# A minibinder against a DUF1884 domain-containing protein from Thermococcaceae

Target: MSNKNNVSLHIIDLLTSTISELKEEGFEPDLILVGPEFKKYLSEEMIGMLKMKVYYIEELGSDAIIADSKYLGQLKKASKRISIEPLLKELEWEKVLKELPEIKEELE

Starting binder: SSRERIERSKEELRAFARRLRGSDEERREVVHIYAHALAFEYGLSEEEARELYDEVERILEER

Co-folded model of the target and the binder:
């Protein structure tokens, strides 16, 4: 329960940061493509808050792509691809360390 | 190789577009965005990315 809430909060931060980066580059992101593993950590409330067109794309797996549709077909990099895998690996590592405190003490 | 990367990108894009459902407008948006993602993933040069984006137009006009 709490780990899933932490993942969701980190994903909100990841999405918000990615949108901000695109805006800093002069884009107005309005589309998101979402993989099925990424989708598992998105609530309808979070999706609604983005106010973006959402497409669910099986091929993306644990990734999502945020883009500005105004620049489709142009060479400008008006999109960014992000993944939940680094976050999930980090949480998986923390779980292992918590379950094996002797190993954790040796690594510290 | 460089040629191998762009050909893989084109094949992935074509396979992706064949499975994609939706209106012509939705498909156009999604296929272009996917092509942008492939260009980044494979580290395509500007010329290679142009070639991939030209492939999008051919795919969207498929017979």
């Amino acid at each position: 329960m709490s780990n899933k809430n932490n993942v969701s909060l980190h994903i909100i931060d990841l999405l918000t940061s990615t949108i901000s980066e695109l805006k800093e580059e002069g884009f107005e992101p309005d589309l998101i493509l979402v993989g099925p593993e990424f989708k598992k950590y998105l609530s309808e409330e979070m999706i609604g808050m983005l106010k973006m067109k959402v497409y669910y794309i099986e091929e993306l797996g644990s990734d999502a792509i945020i883009a500005d549709s105004k620049y489709l077909g142009q060479l400008k990099k008006a999109s960014k691809r992000i993944s939940i895998e680094p976050l999930l690996k980090e949480l998986e590592w923390e779980k292992v360390l918590k379950e094996l405190p002797e190993i954790k003490e040796e690594l510290e | 190789s460089s040629r191998e990367r762009i050909e893989r990108s084109k094949e992935e894009l074509r396979a992706f577009a064949r499975r994609l459902r939706g209106s012509d407008e939705e498909r156009r948006e999604v296929v272009h965005i996917y092509a942008h993602a492939l260009a980044f993933e494979y580290g395509l040069s500007e010329e290679e990315a142009r070639e991939l984006y030209d492939e999008v137009e051919r795919i969207l006009e498929e017979r």

All structures and outcomes here were predicted by computer, and none was tested at the bench.

## Target Leu75 and the Tyr55 strand

The first step, p.Arg50Met, replaced an arginine in binder helix 3 that lay against target Leu75. The mutation was predicted to be harmless but no real gain, so the starting design remained the running best. Methionine also reached Leu75, suggesting that this contact needed no charge.

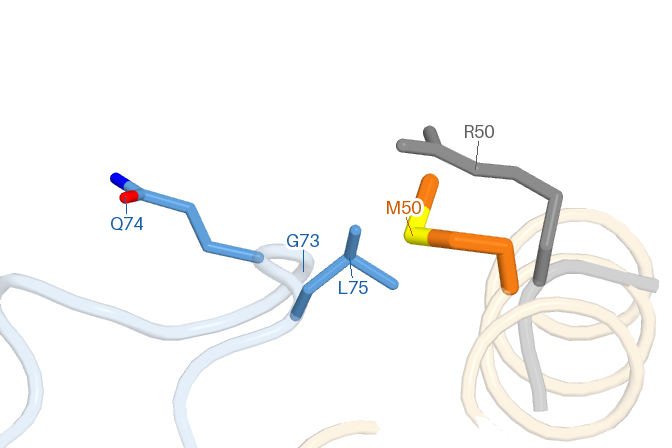
Binder p.Arg50Met beside target Gly73, Gln74 and Leu75, with the old side chain gray, the new one orange and target residues blue. In every panel, a dashed line is a polar contact in that particular model; the description keeps to bonds found in a majority of the models.

Next came p.Glu26Asp/p.Val30Thr in binder helix 2, where Glu26 touched target Tyr55 and Val30 sat on target Leu33, Tyr55 and Ile57. The pair was predicted to bind worse. No reliable pose emerged, but shorter reach at 26 or a hydroxyl on that hydrophobic patch could have been responsible.

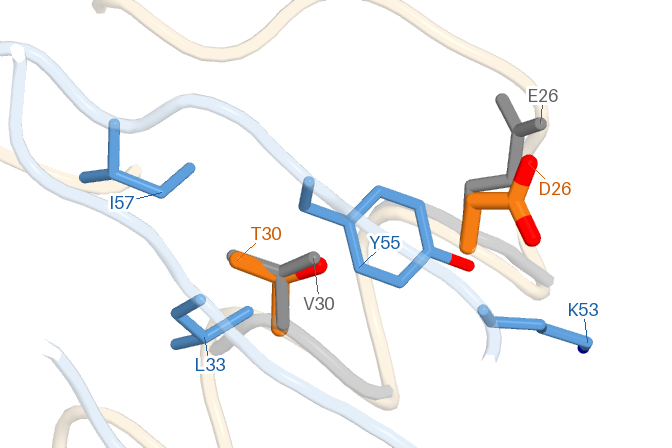
p.Glu26Asp/p.Val30Thr, overlaid on the earlier pose, with target Leu33, Lys53, Tyr55 and Ile57.

In p.Arg19Tyr/p.Glu26Arg, Glu26 changed along with a binder loop arginine that formed a salt bridge to target Glu59. The modelled interaction got weaker, and the binder's placement became uncertain. Tyrosine cannot form that bridge, although the charge reversal at 26 may also have mattered.

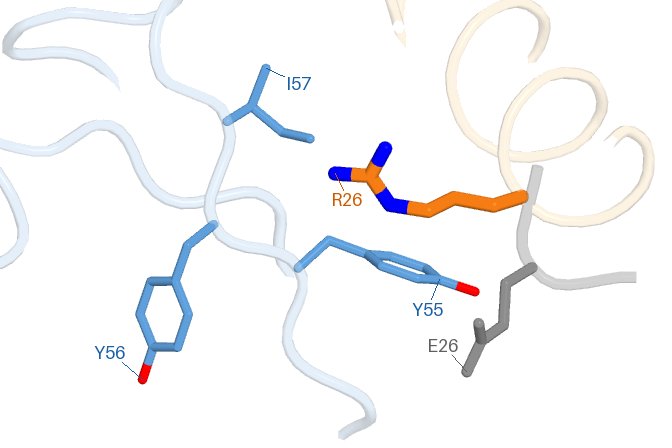
p.Glu26Arg near target Tyr55, Tyr56 and Ile57.

The step p.Glu29Lys/p.Val56Ala altered a well-connected binder residue. Glu29, in helix 2, touched target Leu31 and Leu72, paired with Lys53 and hydrogen-bonded to Tyr55, while Val56 in helix 3 had no steady target contact. This variant underperformed in silico. Its pose was unresolved, but repulsion from target Lys53 was a plausible cause.

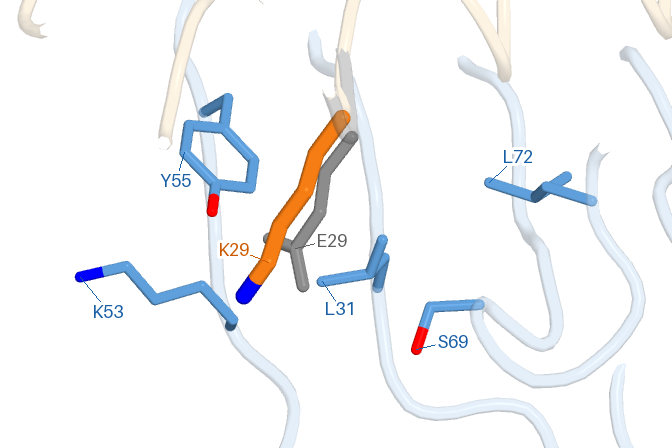
p.Glu29Lys among target Leu31, Lys53, Tyr55 and Leu72.

## The face along binder helix 2

Binder Ile33 nestled among target Leu31, Leu33, Ile65, Ala67 and Leu72, whereas Ala37 only grazed target Ile65 and Arg81. Changing both with p.Ile33Asp/p.Ala37Asp was predicted to be harmful. No dependable pose was found, perhaps because burying a carboxylate among hydrophobic side chains means stripping away its water.

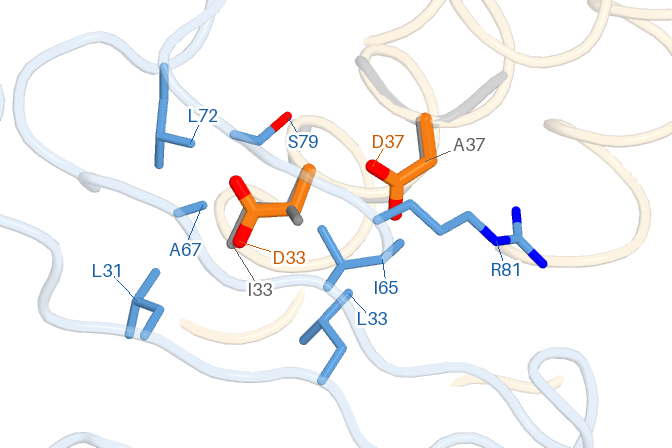
p.Ile33Asp/p.Ala37Asp, overlaid on the earlier pose, with target Leu31, Leu33, Ile65 and Arg81.

With p.Ala37Arg/p.Phe40His, the same alanine changed together with a binder phenylalanine resting on target Lys77. Predicted binding was worse, with no clear docking position. Arginine may have been repelled by target Arg81, and histidine offers less hydrophobic surface than phenylalanine.

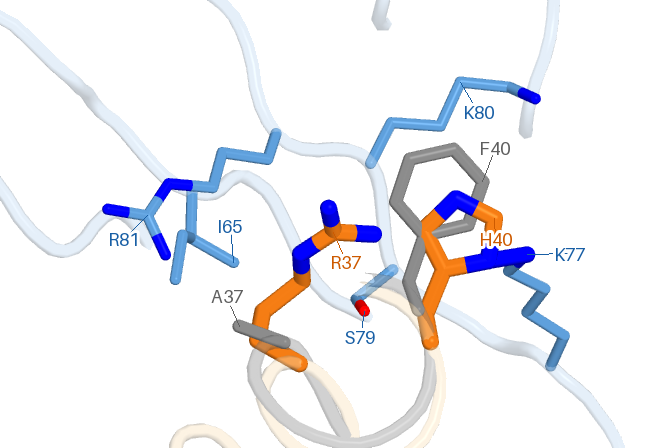
p.Ala37Arg/p.Phe40His near target Ile65, Lys77 and Arg81.

On its own, p.Glu29Trp replaced the binder's partner for target Lys53 and Tyr55. It weakened the modelled interaction and left the pose in doubt. A bulky, neutral ring cannot keep the salt bridge and may also have crowded the site.

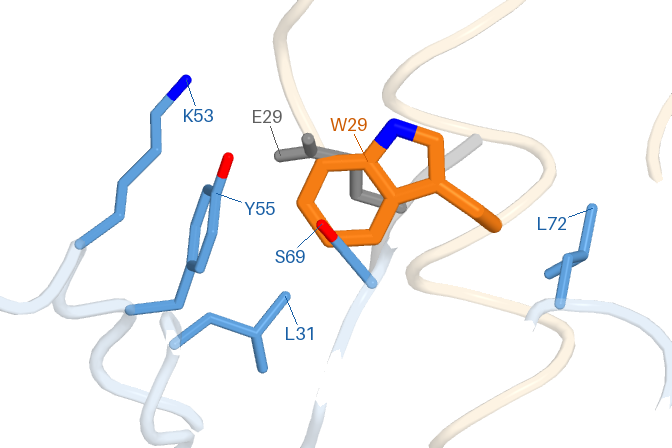
p.Glu29Trp among target Leu31, Lys53, Tyr55 and Leu72.

The step p.Arg19Glu/p.Glu41Thr involved two salt bridges, from binder Arg19 to target Glu59 and from binder Glu41 to target Arg81. The design underperformed in silico and could not be placed reliably. Neither replacement can maintain its bridge, and Glu19 might have repelled Glu59.

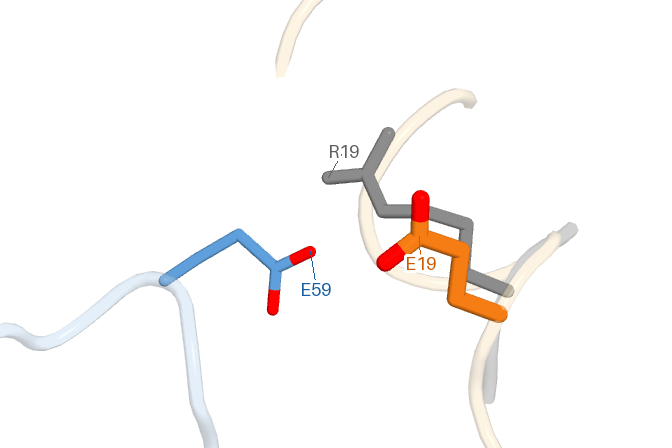
p.Arg19Glu beside target Glu59.

Then p.Glu29Gln/p.Val30Leu changed the neighbouring binder residues that met target Lys53 and the Leu33, Tyr55 and Ile57 patch. These mutations were predicted to be harmful. Without a trustworthy pose, either glutamine's lack of charge or leucine's different branching could be suspected.

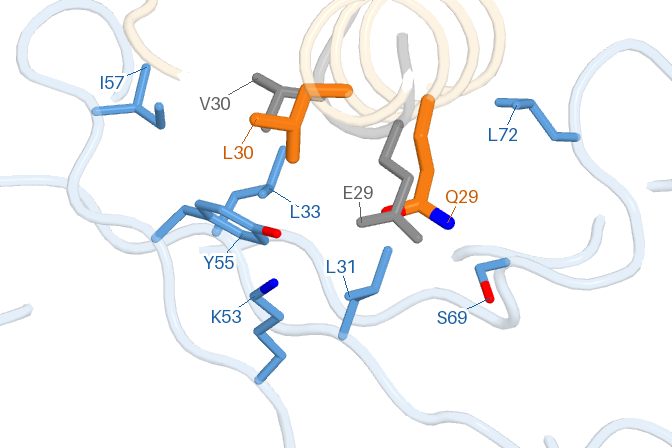
p.Glu29Gln/p.Val30Leu with target Leu33, Lys53, Tyr55 and Ile57.

The single mutation p.Tyr34Asn removed a binder ring that leaned on target Leu60. The modelled interaction grew weaker and no settled pose appeared. Small, polar asparagine was probably a poor cover for that leucine.

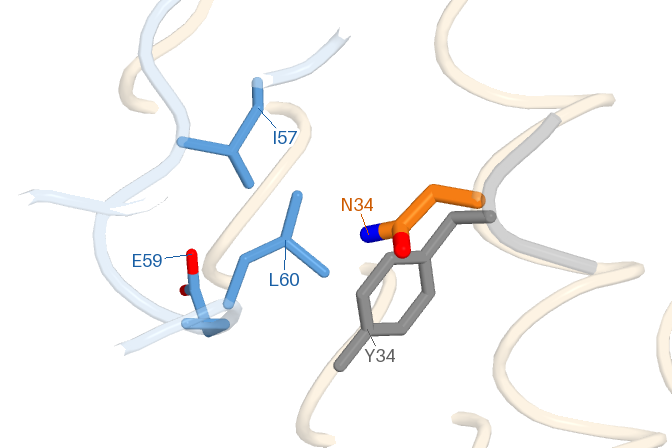
p.Tyr34Asn near target Ile57, Glu59 and Leu60.

Binder Ala37, at the fringe of target Ile65 and Arg81, was changed alone in p.Ala37Lys. This was predicted to bind worse, so the starting design was still the running best. The pose was uncertain, but, as with arginine, a positive charge near Arg81 was a likely liability.

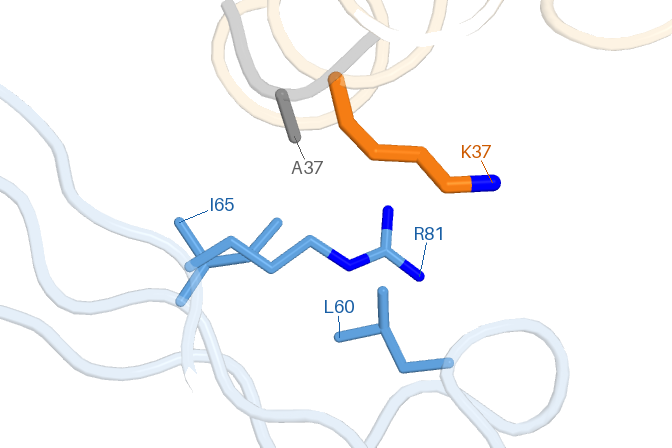
p.Ala37Lys near target Leu60, Ile65 and Arg81.

In p.Val30Ile/p.His32Met, the binder valine on target Leu33, Tyr55 and Ile57 changed along with a histidine touching target Leu72 and Gly73. The pair outperformed the starting design in silico and became the running best. Both positions kept their partners, and binder His36 picked up target Leu72 as Glu29 let go of it. Extra hydrophobic surface may have helped at either position.

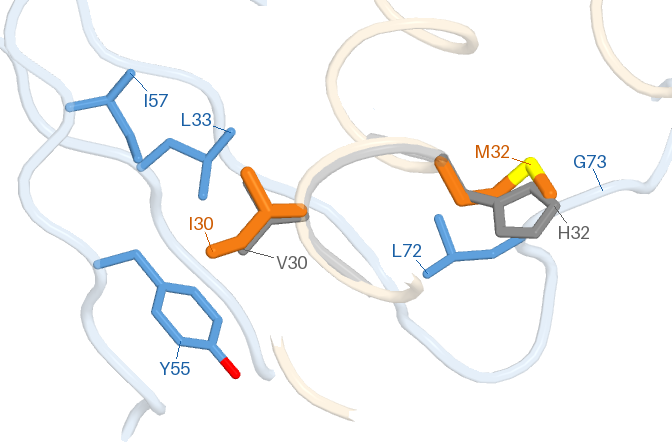
p.Val30Ile/p.His32Met with target Leu33, Tyr55, Ile57, Leu72 and Gly73.

On that background, p.Ile33Thr altered the binder residue surrounded by target Leu31, Leu33, Ile65, Ala67 and Leu72. The modelled interaction got stronger, and the mutation was carried forward. Threonine kept all those contacts except Ala67. Elsewhere, binder His36 reached target Ser79, Phe40 reached target Lys76, and Tyr53 hydrogen-bonded to the target's Gln74 backbone. A smaller side chain that, unlike aspartate, stayed uncharged may have let the helix settle against the target loop.

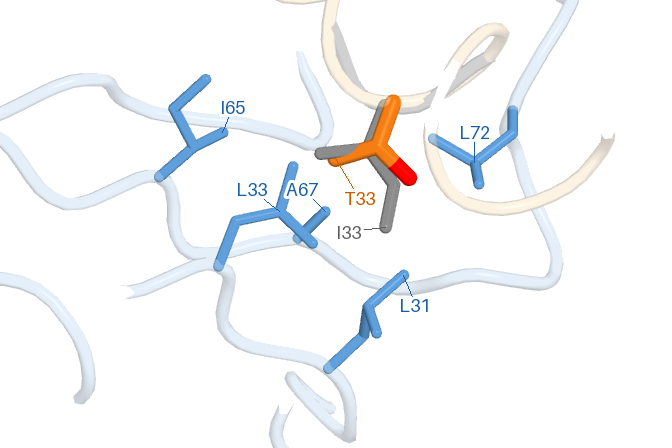
p.Ile33Thr among target Leu31, Leu33, Ile65, Ala67 and Leu72.

## Target residues Leu72 to Arg81

The next step, p.Ala39Met, lengthened a residue of binder helix 2 that had no lasting contact with the target. It was predicted to be helpful and joined the running best. Methionine reached target Leu75, plausibly adding hydrophobic packing. Binder Leu20 also met target Ile57, while Met32 lost target Gly73.

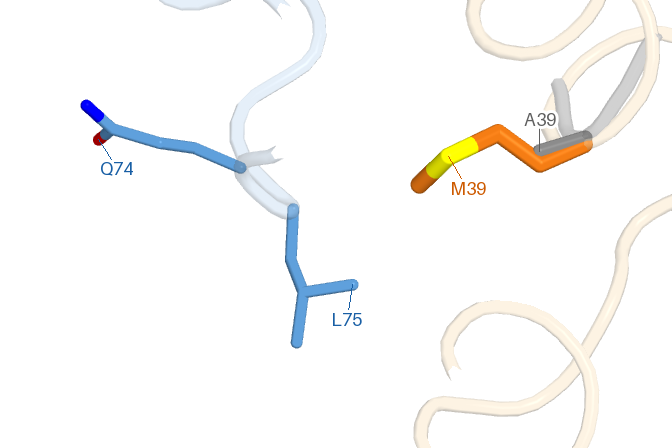
p.Ala39Met beside target Gln74 and Leu75.

Two adjacent binder residues changed in p.His36Asn/p.Ala37Tyr. His36 touched target Leu72, Lys77, Ala78 and Ser79, with hydrogen bonds to Ser79 and the Lys76 backbone, and Ala37 by then rested on target Ile65. The design was predicted to bind better and became the running best.

Asn36 kept the Leu72 contact and both hydrogen bonds, adding bonds to the target backbone at Ala78 and Ser79. Tyr37 lay against target Ile65 and Arg81, hydrogen-bonded to Arg81, and bonded to Ser79 through its own backbone. Binder Phe40 gained target Leu75 and Tyr53 bonded to the target's Gly73 backbone, while contacts lapsed between binder Thr33, Tyr34 and Met39 and target Leu72, Leu60 and Leu75, respectively. The richer polar network probably outweighed those losses, though neither mutation was tested alone.

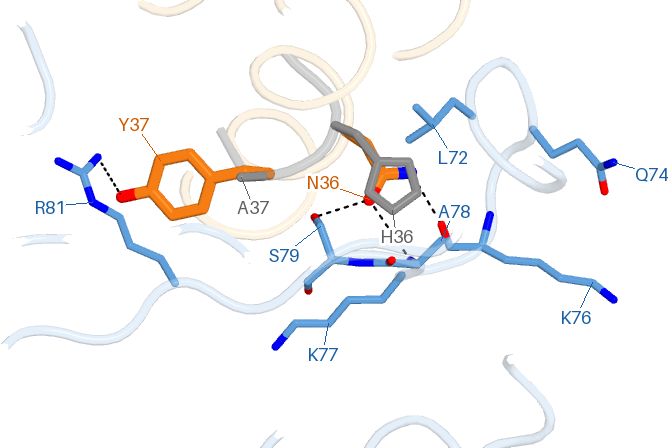
p.His36Asn/p.Ala37Tyr with target Leu72, Lys76, Ala78, Ser79 and Arg81.

With p.Met32Leu, the binder methionine on target Leu72 gave way to a branched side chain. The design fared about the same in silico, and Met32 stayed. Leucine made the same contact, so either hydrophobic residue seemed adequate.

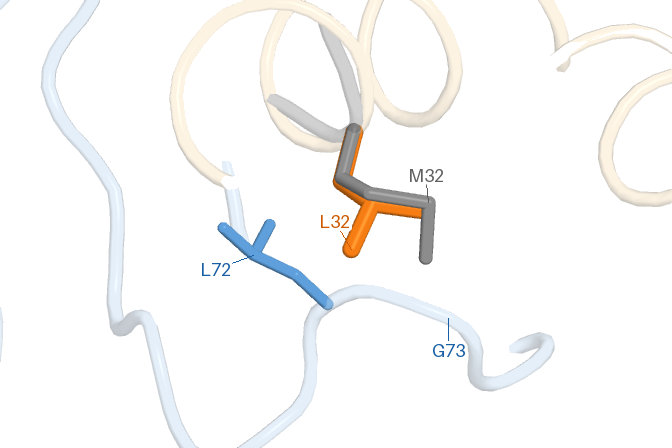
p.Met32Leu beside target Leu72 and Gly73.

## The flanks at target Ile57 and Arg81

The step p.Glu26Phe/p.Tyr37Trp replaced binder Glu26, on target Tyr55, and Tyr37, on target Ile65 and Arg81. The modelled interaction got much weaker. Both rings kept the packing partners, but Trp37 lacked the hydrogen bond to Arg81. Binder Phe16 lost target Leu60 and Glu29 stopped packing on target Tyr55, while Thr33 and Tyr34 regained target Ile65 and Leu60. The missing bond and a shift forced by bulkier rings may both have contributed.

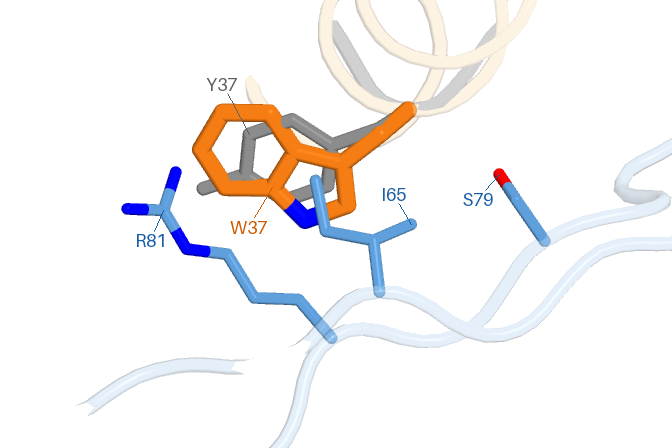
p.Tyr37Trp with target Ile65, Ser79 and Arg81.

In binder helix 1, p.Phe16Tyr added a hydroxyl to the ring lying on target Ile57, Glu59 and Leu60. The mutation was predicted to be harmful. Tyrosine held Ile57 and Glu59 but lost Leu60, perhaps because its polar tip suited this largely hydrophobic spot poorly.

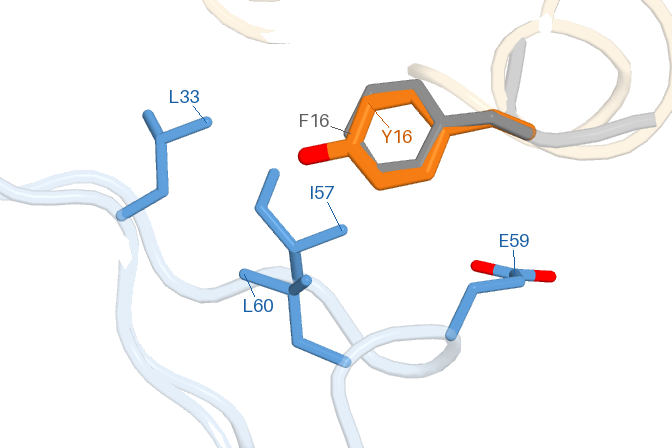
p.Phe16Tyr with target Leu33, Ile57, Glu59 and Leu60.

In p.Ile30Val/p.Tyr37Gln, the binder isoleucine on target Leu33, Tyr55 and Ile57 reverted, and the tyrosine bridging target Ile65 and Arg81 was replaced. The variant underperformed the running best in silico. Val30 kept the same partners. Gln37 bonded to target Ser79 and touched Lys80 and Arg81, but lost Ile65 and the Arg81 hydrogen bond. Binder Thr33 left target Leu31, and Met39 replaced Phe40 on target Leu75. Losing the ring was a plausible cause, though the smaller valine may have shared in it.

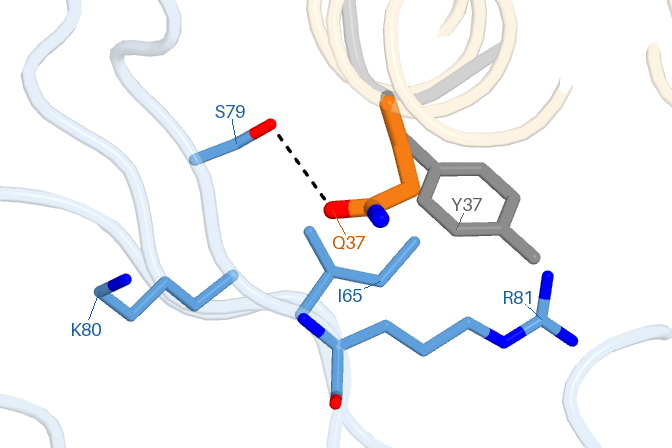
p.Tyr37Gln with target Ile65, Ser79, Lys80 and Arg81.

## The whole interface

The best design overall carried p.Val30Ile/p.His32Met/p.Ile33Thr/p.His36Asn/p.Ala37Tyr/p.Ala39Met. It was predicted to bind far better than the starting design, with a confidently modelled interface.

Final binder: SSRERIERSKEELRAFARRLRGSDEERREIVMTYANYLMFEYGLSEEEARELYDEVERILEER

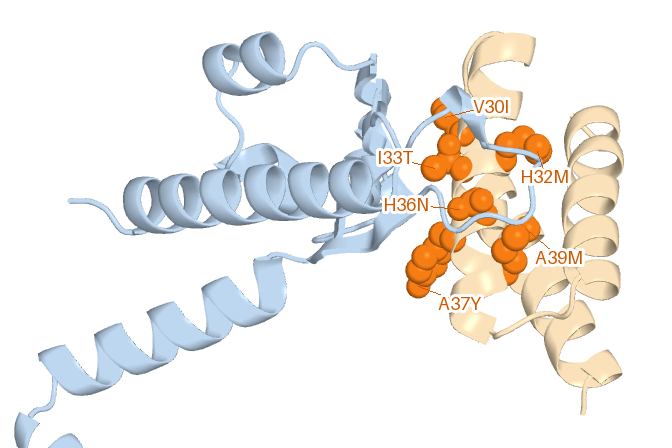
The final complex, with the target pale blue, the binder pale orange and side chains that differ from the start as orange spheres.

The predictions favored hydrophobic cover for the target's strands, with binder Phe16 on target Ile57 and Leu60 and Ile30 on target Leu33, Tyr55 and Ile57. Small, neutral threonine was preferred to isoleucine at binder 33, and glutamate suited binder 29, opposite target Lys53 and Tyr55.

Along the target loop, they favored hydrogen bonding from Asn36 and Tyr53 to the backbone, supported by methionine or leucine at 32 and by Phe40. Binder Tyr37 and Tyr34 each ended up combining packing on target Ile65 with a hydrogen bond to Arg81. Met39 helped when introduced, although its target contact did not persist.

The predictions argued against tyrosine at binder 16, tryptophan at 29, asparagine at 34 and lysine at 37. Evidence from paired mutations alone also cautioned against replacing Arg19 or Glu26, burying an acid at 33, removing the charge at 29, and exchanging Tyr37 for tryptophan or glutamine.